Researcher: The target is a TIGR02301 family protein from Devosia, possibly one domain of it: MDAMARLFKAMIVMLTLGLSASPAMAIDPLYQREMERLAEIMGSLYFLQPLCKAGNTDWRAQMSDLISLDEPDEDRRQRLAGAFNGGYTAYARFHRACTPAAHEALTRLLAEAERTARDIHTRFAE

The starting design is a 67-residue minibinder: MKLSEKEIKEEGEYQVMYLIGFLYLLKSAKKNKSLSKEDIKLFKKLEKEMEPEDFKKVAKKIKKALQ

Co-folded model of the target and the binder:
Amino acid sequence: MDAMARLFKAMIVMLTLGLSASPAMAIDPLYQREMERLAEIMGSLYFLQPLCKAGNTDWRAQMSDLISLDEPDEDRRQRLAGAFNGGYTAYARFHRACTPAAHEALTRLLAEAERTARDIHTRFAE
Amino acid sequence: MKLSEKEIKEEGEYQVMYLIGFLYLLKSAKKNKSLSKEDIKLFKKLEKEMEPEDFKKVAKKIKKALQ
């Protein structure tokens, strides 16, 4: 009986502590949305550039570097990793060769990477 | 301005590299309150290669972190 009550109270305390910590995970930096989009773009480029033989940039390694330097909490890290993986699968599921459409997507994604990285610079400098 | 396909590729890759370099310098400045010889080399590379308005903004942030 006494051990069961201690376990129950410990469970309640752990639940309340977890709930108290939630607000910190809900506050994103101003650049979070742009960082997620950049992560998604980098994931798509990680698939498309080798497919089209259009460069040797290691977008997965660069994403890993960005995450390490950004030092996100676990929730933000998971969203960034998920965005990268989502970007990869968006093209990997349906593209088997470097068609003209795949090549056009590659070009557009590289142009968006440029703009998105510059937007992140601006939001960081704020 | 219209950029060639090669220029579009290079700009996308370069801007991501500049972002990584900026974050590296910012983290180093916050941690150490100084820039190593390698950090200064990277800082000068960003100054040379980034658009001047972009570099001015990121340089201001790095200098503030050194204080």
């Amino acid at each position: 009986m006494d051990a069961m009550a201690r376990l129950f109270k410990a469970m309640i305390v752990m639940l309340t502590l977890g709930l108290s910590a939630s607000p910190a995970m809900a506050i994103d930096p101003l650049y979070q949305r742009e960082m997620e989009r950049l992560a998604e773009i980098m994931g798509s480029l990680y698939f498309l550039q080798p497919l089209c033989k259009a460069g040797n940039t290691d977008w997965r390694a660069q994403m890993s570097d960005l995450i390490s330097l950004d030092e996100p909490d676990e929730d933000r890290r998971q969203r960034l990793a998920g965005a990268f993986n989502g970007g990869y699968t968006a093209y990997a599921r349906f593209h088997r060769a470097c068609t003209p459409a795949a090549h056009e997507a590659l070009t557009r994604l590289l142009a968006e990477a440029e703009r998105t990285a510059r937007d992140i610079h601006t939001r960081f400098a704020e | 301005m219209k950029l060639s396909e090669k220029e579009i590729k290079e700009e996308g890759e370069y801007q991501v590299m500049y972002l990584i370099g900026f974050l590296y310098l910012l983290k180093s400045a916050k941690k150490n309150k100084s820039l190593s010889k390698e950090d200064i080399k990277l800082f000068k590379k960003l100054e040379k290669e980034m658009e001047p308005e972009d570099f001015k903004k990121v340089a201001k942030k790095i200098k503030k972190a050194l204080q």

How does it sit?

Modeller: All structures here are computed, and the binding outcomes are predictions drawn from them, not measurements. The binder's first helix supplies most of the interface. Its Ile8 and Lys9 lie against target Leu110, its Glu13 and Val16 against target Trp59, and its Phe22 and Leu23 against target Phe124. From the third helix, Asp54 forms a salt bridge with target Arg118.

Researcher: Is the binder worse with Glu13→Met and Leu23→Gln?

Modeller: Yes, it is predicted to bind far worse. In the parent, meaning the best design so far, Glu13 hydrogen-bonds to target Gln49 and Thr57, while Leu23 rests on target Leu69 and Phe124. Exchanging polar and nonpolar character probably suits neither patch, but the mutant cannot be placed reliably, so its contacts are unknown.

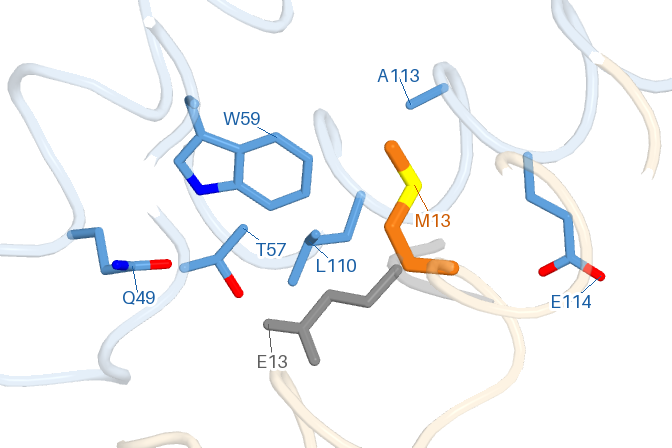
Glu13→Met, with the old side chain gray, the new one orange, and target residues including Gln49, Thr57 and Trp59 blue. Dashes in these pictures mark polar contacts in a single prediction; the text counts only contacts that most of the models share.

Researcher: True or false: the Leu19→Thr mutant and the parent bind about equally.

Modeller: False; predicted binding is far weaker. Leu19 nestles against target Leu66, Ile120 and His121. Threonine still hydrogen-bonds to that histidine but loses the packing, probably because it is too short and polar.

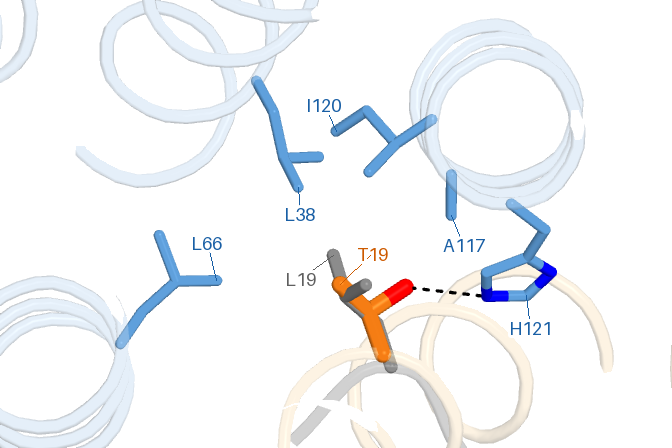
Leu19→Thr beside target Leu66, Ile120 and His121.

Researcher: Do Lys9→Asn and Glu13→Asn weaken or strengthen the grip?

Modeller: They greatly weaken the predicted grip. Asn9 gains hydrogen bonds to target Gln49 and the Ala54 backbone, but Asn13 loses glutamate's bonds and only grazes target Thr57 and Trp59. Its shorter reach may matter, though either substitution could contribute.

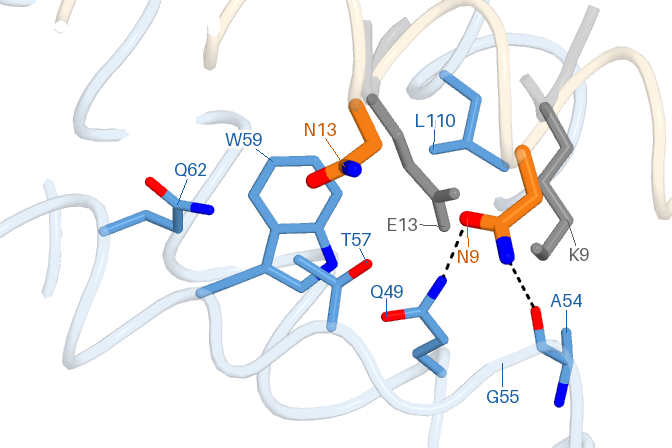
Lys9→Asn and Glu13→Asn near target Gln49, Ala54, Thr57 and Trp59.

Researcher: Suppose Tyr24→Trp is introduced. What happens to binding?

Modeller: Little change is expected, and the parent stays. Either ring lies on target Leu69, so the larger one finds no new partner, while binder Ile20 loses contact with target Leu66.

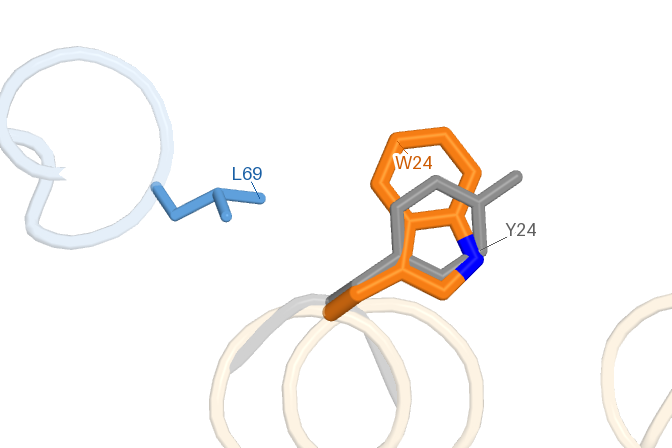
Tyr24→Trp beside target Leu69.

Researcher: Is Glu13→Gly beneficial, detrimental or neutral?

Modeller: Detrimental to predicted binding. The hydrogen bonds to target Gln49 and Thr57 vanish, along with most contact with target Trp59. Glycine may also destabilize the helix.

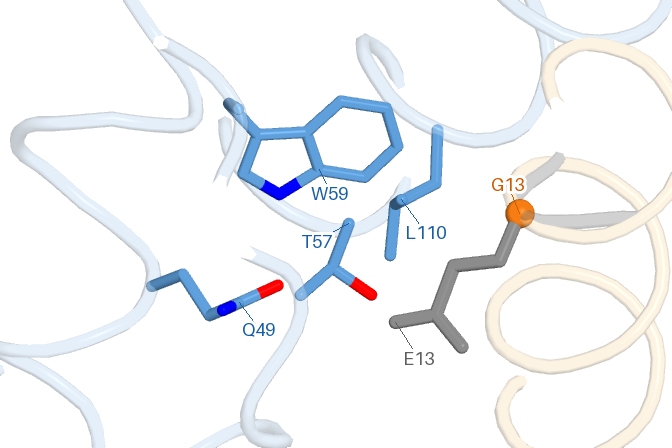
Glu13→Gly near target Gln49, Thr57 and Trp59.

Researcher: Does Glu11→Lys make a worse binder than the parent?

Modeller: No, it is predicted to bind far better and becomes the parent. Glu11 puts a negative charge beside target Glu114. Lysine keeps the packing and presumably relieves the repulsion, although no salt bridge appears. A turn along the helix, Gln15 gains contact with target Ala117 and a hydrogen bond to target His121.

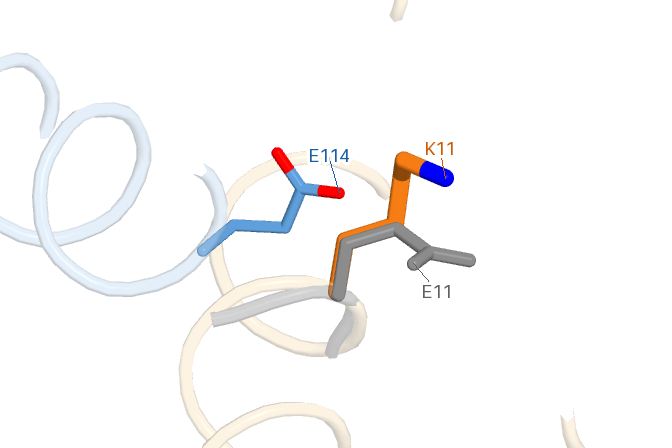
Glu11→Lys beside target Glu114.

Researcher: True or false: Ile8→Leu leaves binding about the same.

Modeller: False; modelled binding is worse. Ile8 touches target Thr107, Leu110 and Ala111, whereas leucine keeps only Thr107, and binder Gln15 loses its hydrogen bond. Branching close to the backbone seems to fit this surface better.

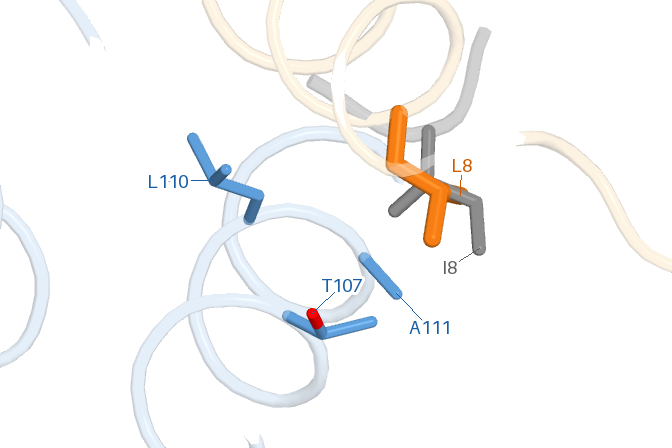
Ile8→Leu near target Thr107, Leu110 and Ala111.

Researcher: Does Phe22→Leu loosen or tighten the hold?

Modeller: It loosens the predicted hold sharply. In this parent, Phe22 lies against target His121 and Phe124. Leucine only brushes the histidine, suggesting that hydrophobicity without a broad ring is insufficient.

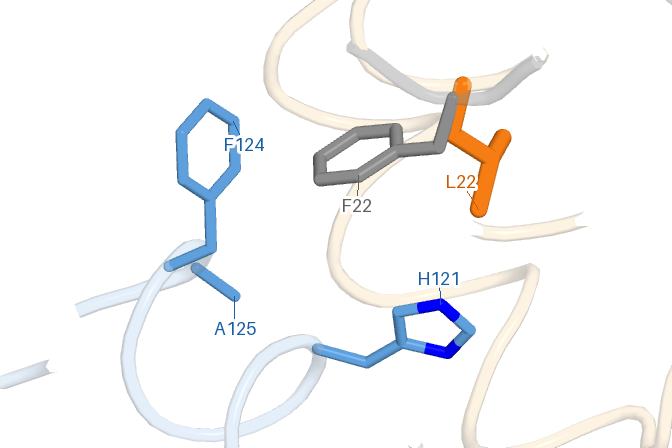
Phe22→Leu near target His121, Phe124 and Ala125.

Researcher: What would Phe22→Gln do?

Modeller: Binding is expected to fall steeply. Glutamine touches and hydrogen-bonds to target His121, but contact with target Phe124 goes, as does binder Gln15's bond to the histidine. A polar contact apparently cannot replace the aromatic packing.

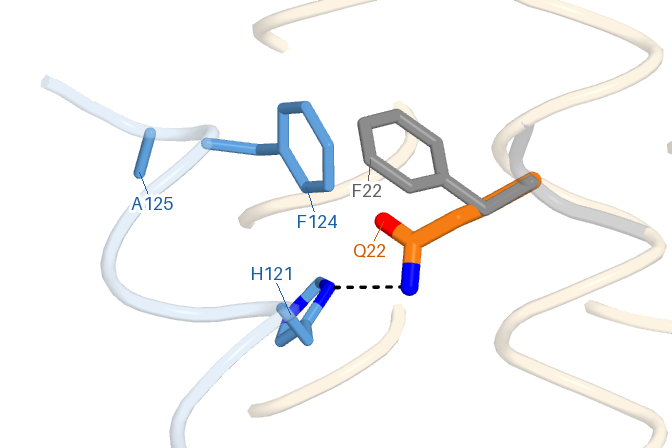
Phe22→Gln near target His121, Phe124 and Ala125.

Researcher: Choose a label for Lys9→Glu with Val16→Leu: beneficial, detrimental or neutral.

Modeller: Strongly detrimental, by prediction. Position 9 trades contact with target Ala54 for a hydrogen bond to target Thr107. Leu16 keeps valine's partners, target Met42 and Trp59, but binder Ile8 and Ile20 lose target Leu110 and Leu66, respectively. Extra bulk might nudge the helix, though the substitutions' effects are not separated.

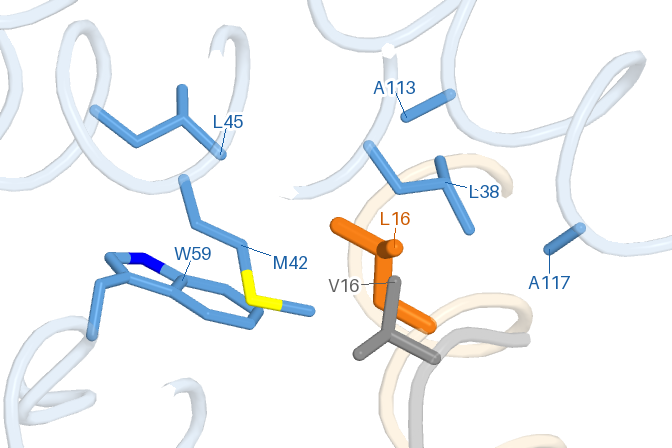
Val16→Leu near target Leu38, Met42 and Trp59.

Researcher: Is binding worse after Ile20→Lys and Glu51→Asp?

Modeller: Yes, the prediction is worse. Ile20 rests on target Gln62, Asp65 and Leu66. Lysine adds a hydrogen bond to the first and a salt bridge to the second, while Asp51, in a binder loop, hardly reaches target Arg118. Binder Gln15 loses its hydrogen bond, but the contacts do not clearly explain the decline.

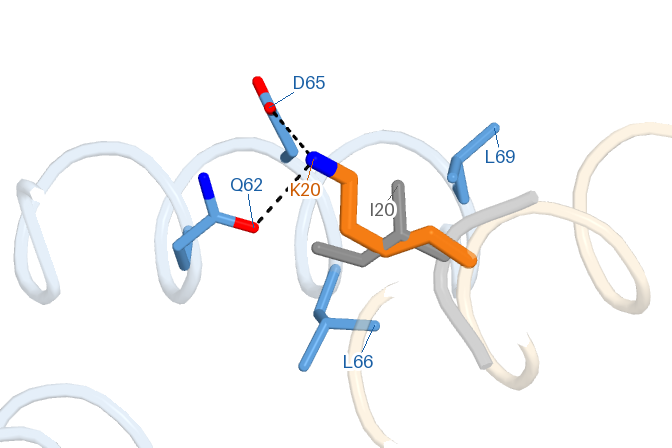
Ile20→Lys near target Gln62, Asp65, Leu66 and Leu69.

Researcher: True or false: a mutant with Glu13→Gln and Ile20→Leu roughly matches the parent.

Modeller: False; computed binding is far worse. Gln13 keeps the bond to target Thr57 but not Gln49, while Leu20 retains isoleucine's partners and adds target Leu69. Target His121 loses its bond to binder Gln15 and its packing with binder Phe22. Either the lost charge or the altered shape could be responsible.

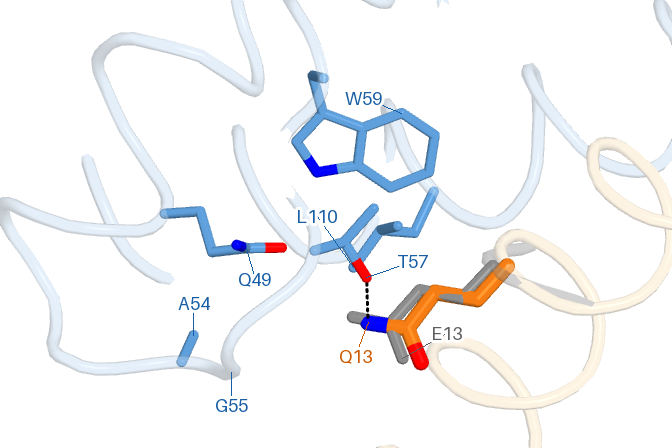
Glu13→Gln near target Gln49, Thr57 and Trp59.

Researcher: Do Gln15→Met and Phe22→Gly weaken or strengthen binding?

Modeller: They are predicted to weaken it greatly. Met15 settles against target Trp59, Ala113 and Ala117 without glutamine's bond to target His121, and Gly22 has no ring to cover target His121 and Phe124. The binder shifts position, perhaps because its hold around that histidine is reduced.

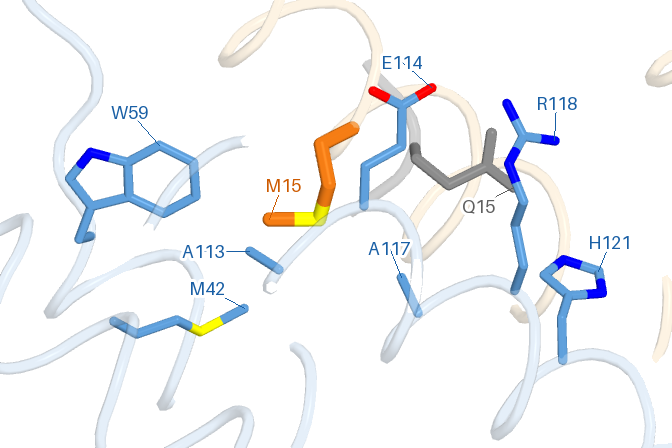
Gln15→Met near target Trp59, Ala113, Ala117 and His121.

Researcher: Suppose Lys9→Leu and Lys11→Asn come together. What follows?

Modeller: Much weaker binding is expected. Leu9 exchanges target Ala54 for Leu106, Asn11 scarcely reaches target Glu114, and binder Gln15 loses the contacts that arrive with Lys11. Removing a long, positive side chain beside an acidic residue is a plausible cause, though not an isolated one.

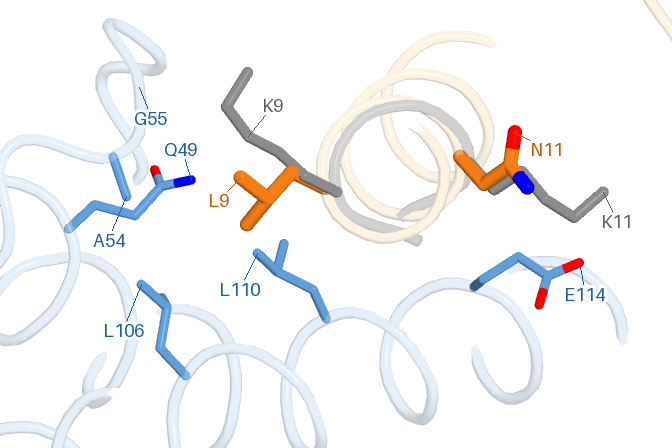
Lys9→Leu and Lys11→Asn near target Ala54, Leu106, Leu110 and Glu114.

Researcher: Is Ile8→Leu with Tyr24→Asp beneficial, detrimental or neutral?

Modeller: Detrimental in the prediction. Leu8 only skims target Thr107, Leu110 and Ala111, while Asp24 keeps tyrosine's contact with target Leu69. Ile8→Leu is unfavorable alone, so this says little about aspartate.

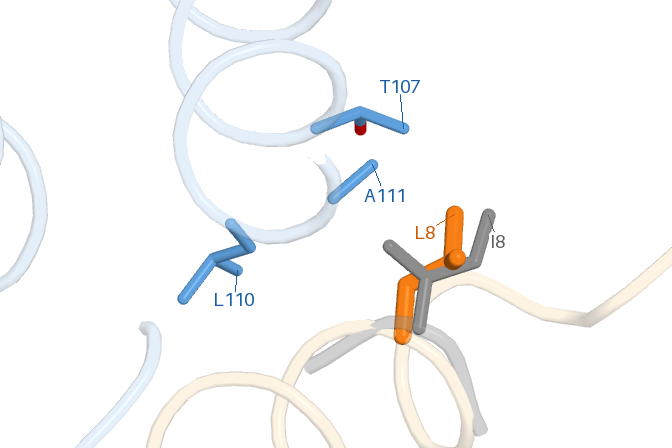
Ile8→Leu beside target Thr107, Leu110 and Ala111.

Researcher: Is the binder worse after Gly12→Ala and Leu23→Phe?

Modeller: No, predicted binding is better, and both join Lys11 in the parent. Ala12 rests on target Leu110, which glycine hardly reaches, and may steady the helix. Phe23 keeps target Leu69 and gives up Phe124 for Tyr31, Met35, Leu66, Asp70 and Ile120, a largely hydrophobic patch that should suit a ring. Some contacts go, including binder Glu13's bond to target Gln49. Neither substitution can be credited alone.

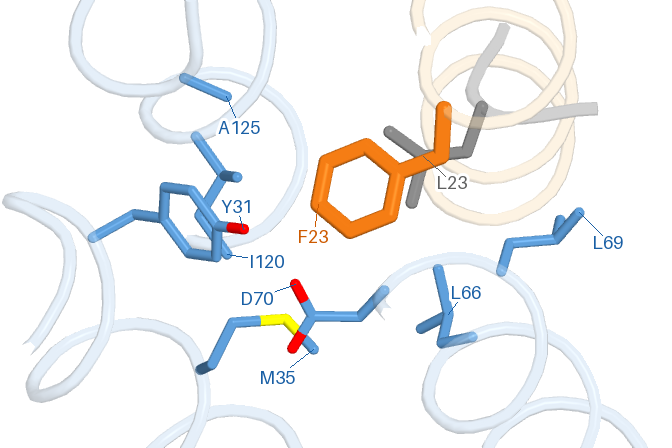
Leu23→Phe near target Tyr31, Met35, Leu66, Leu69, Asp70 and Ile120.

Researcher: True or false: the Lys9→Glu mutant binds about as well as this parent.

Modeller: False; it is predicted to bind worse. Lys9 makes only glancing contact here, whereas glutamate hydrogen-bonds to target Gln49, Thr57 and the Asn56 backbone. However, binder Glu13 loses target Trp59, and binder Gln15 its bond to target His121. The binder's neighboring glutamates may repel each other or compete for one polar patch.

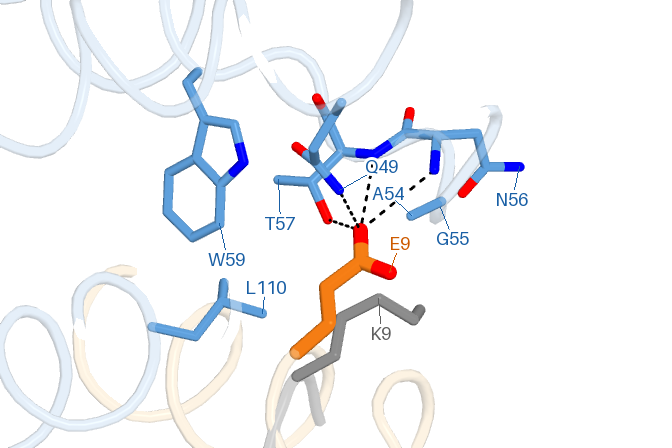
Lys9→Glu near target Gln49, Asn56, Thr57 and Trp59.

Researcher: Which design is best overall?

Modeller: The one carrying Glu11→Lys, Gly12→Ala and Leu23→Phe: MKLSEKEIKEKAEYQVMYLIGFFYLLKSAKKNKSLSKEDIKLFKKLEKEMEPEDFKKVAKKIKKALQ

Its interface is modelled with confidence, and it is predicted to bind far better than the start.

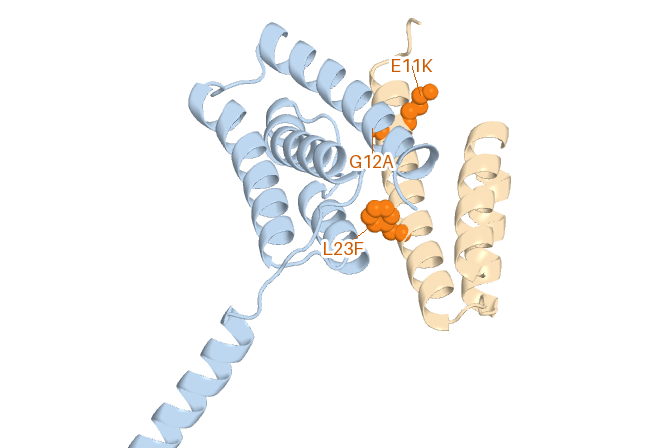
The final complex, with the target pale blue, the binder pale orange and the substituted side chains as orange spheres.

Researcher: What does this target want from a binder?

Modeller: The predictions favor a helix with closely fitting nonpolar side chains: Ile8 against target Leu110, Val16 against target Trp59, and Leu19 and Ile20 against target Leu66. They favor an aromatic ring at binder position 22 beside target His121, and small Ala12 together with large Phe23. Among the binder's polar residues, they favor positive Lys11 beside target Glu114, Glu13 reaching target Thr57, and Gln15 bonding to target His121, a bond many weaker mutants lose. Binder position 24 accepts tyrosine or tryptophan.

They disfavor glutamate at binder positions 9 and 11, leucine at 8, and smaller side chains at 13, 19 and 22. New hydrogen bonds offer no assurance of better predicted binding when existing packing is lost.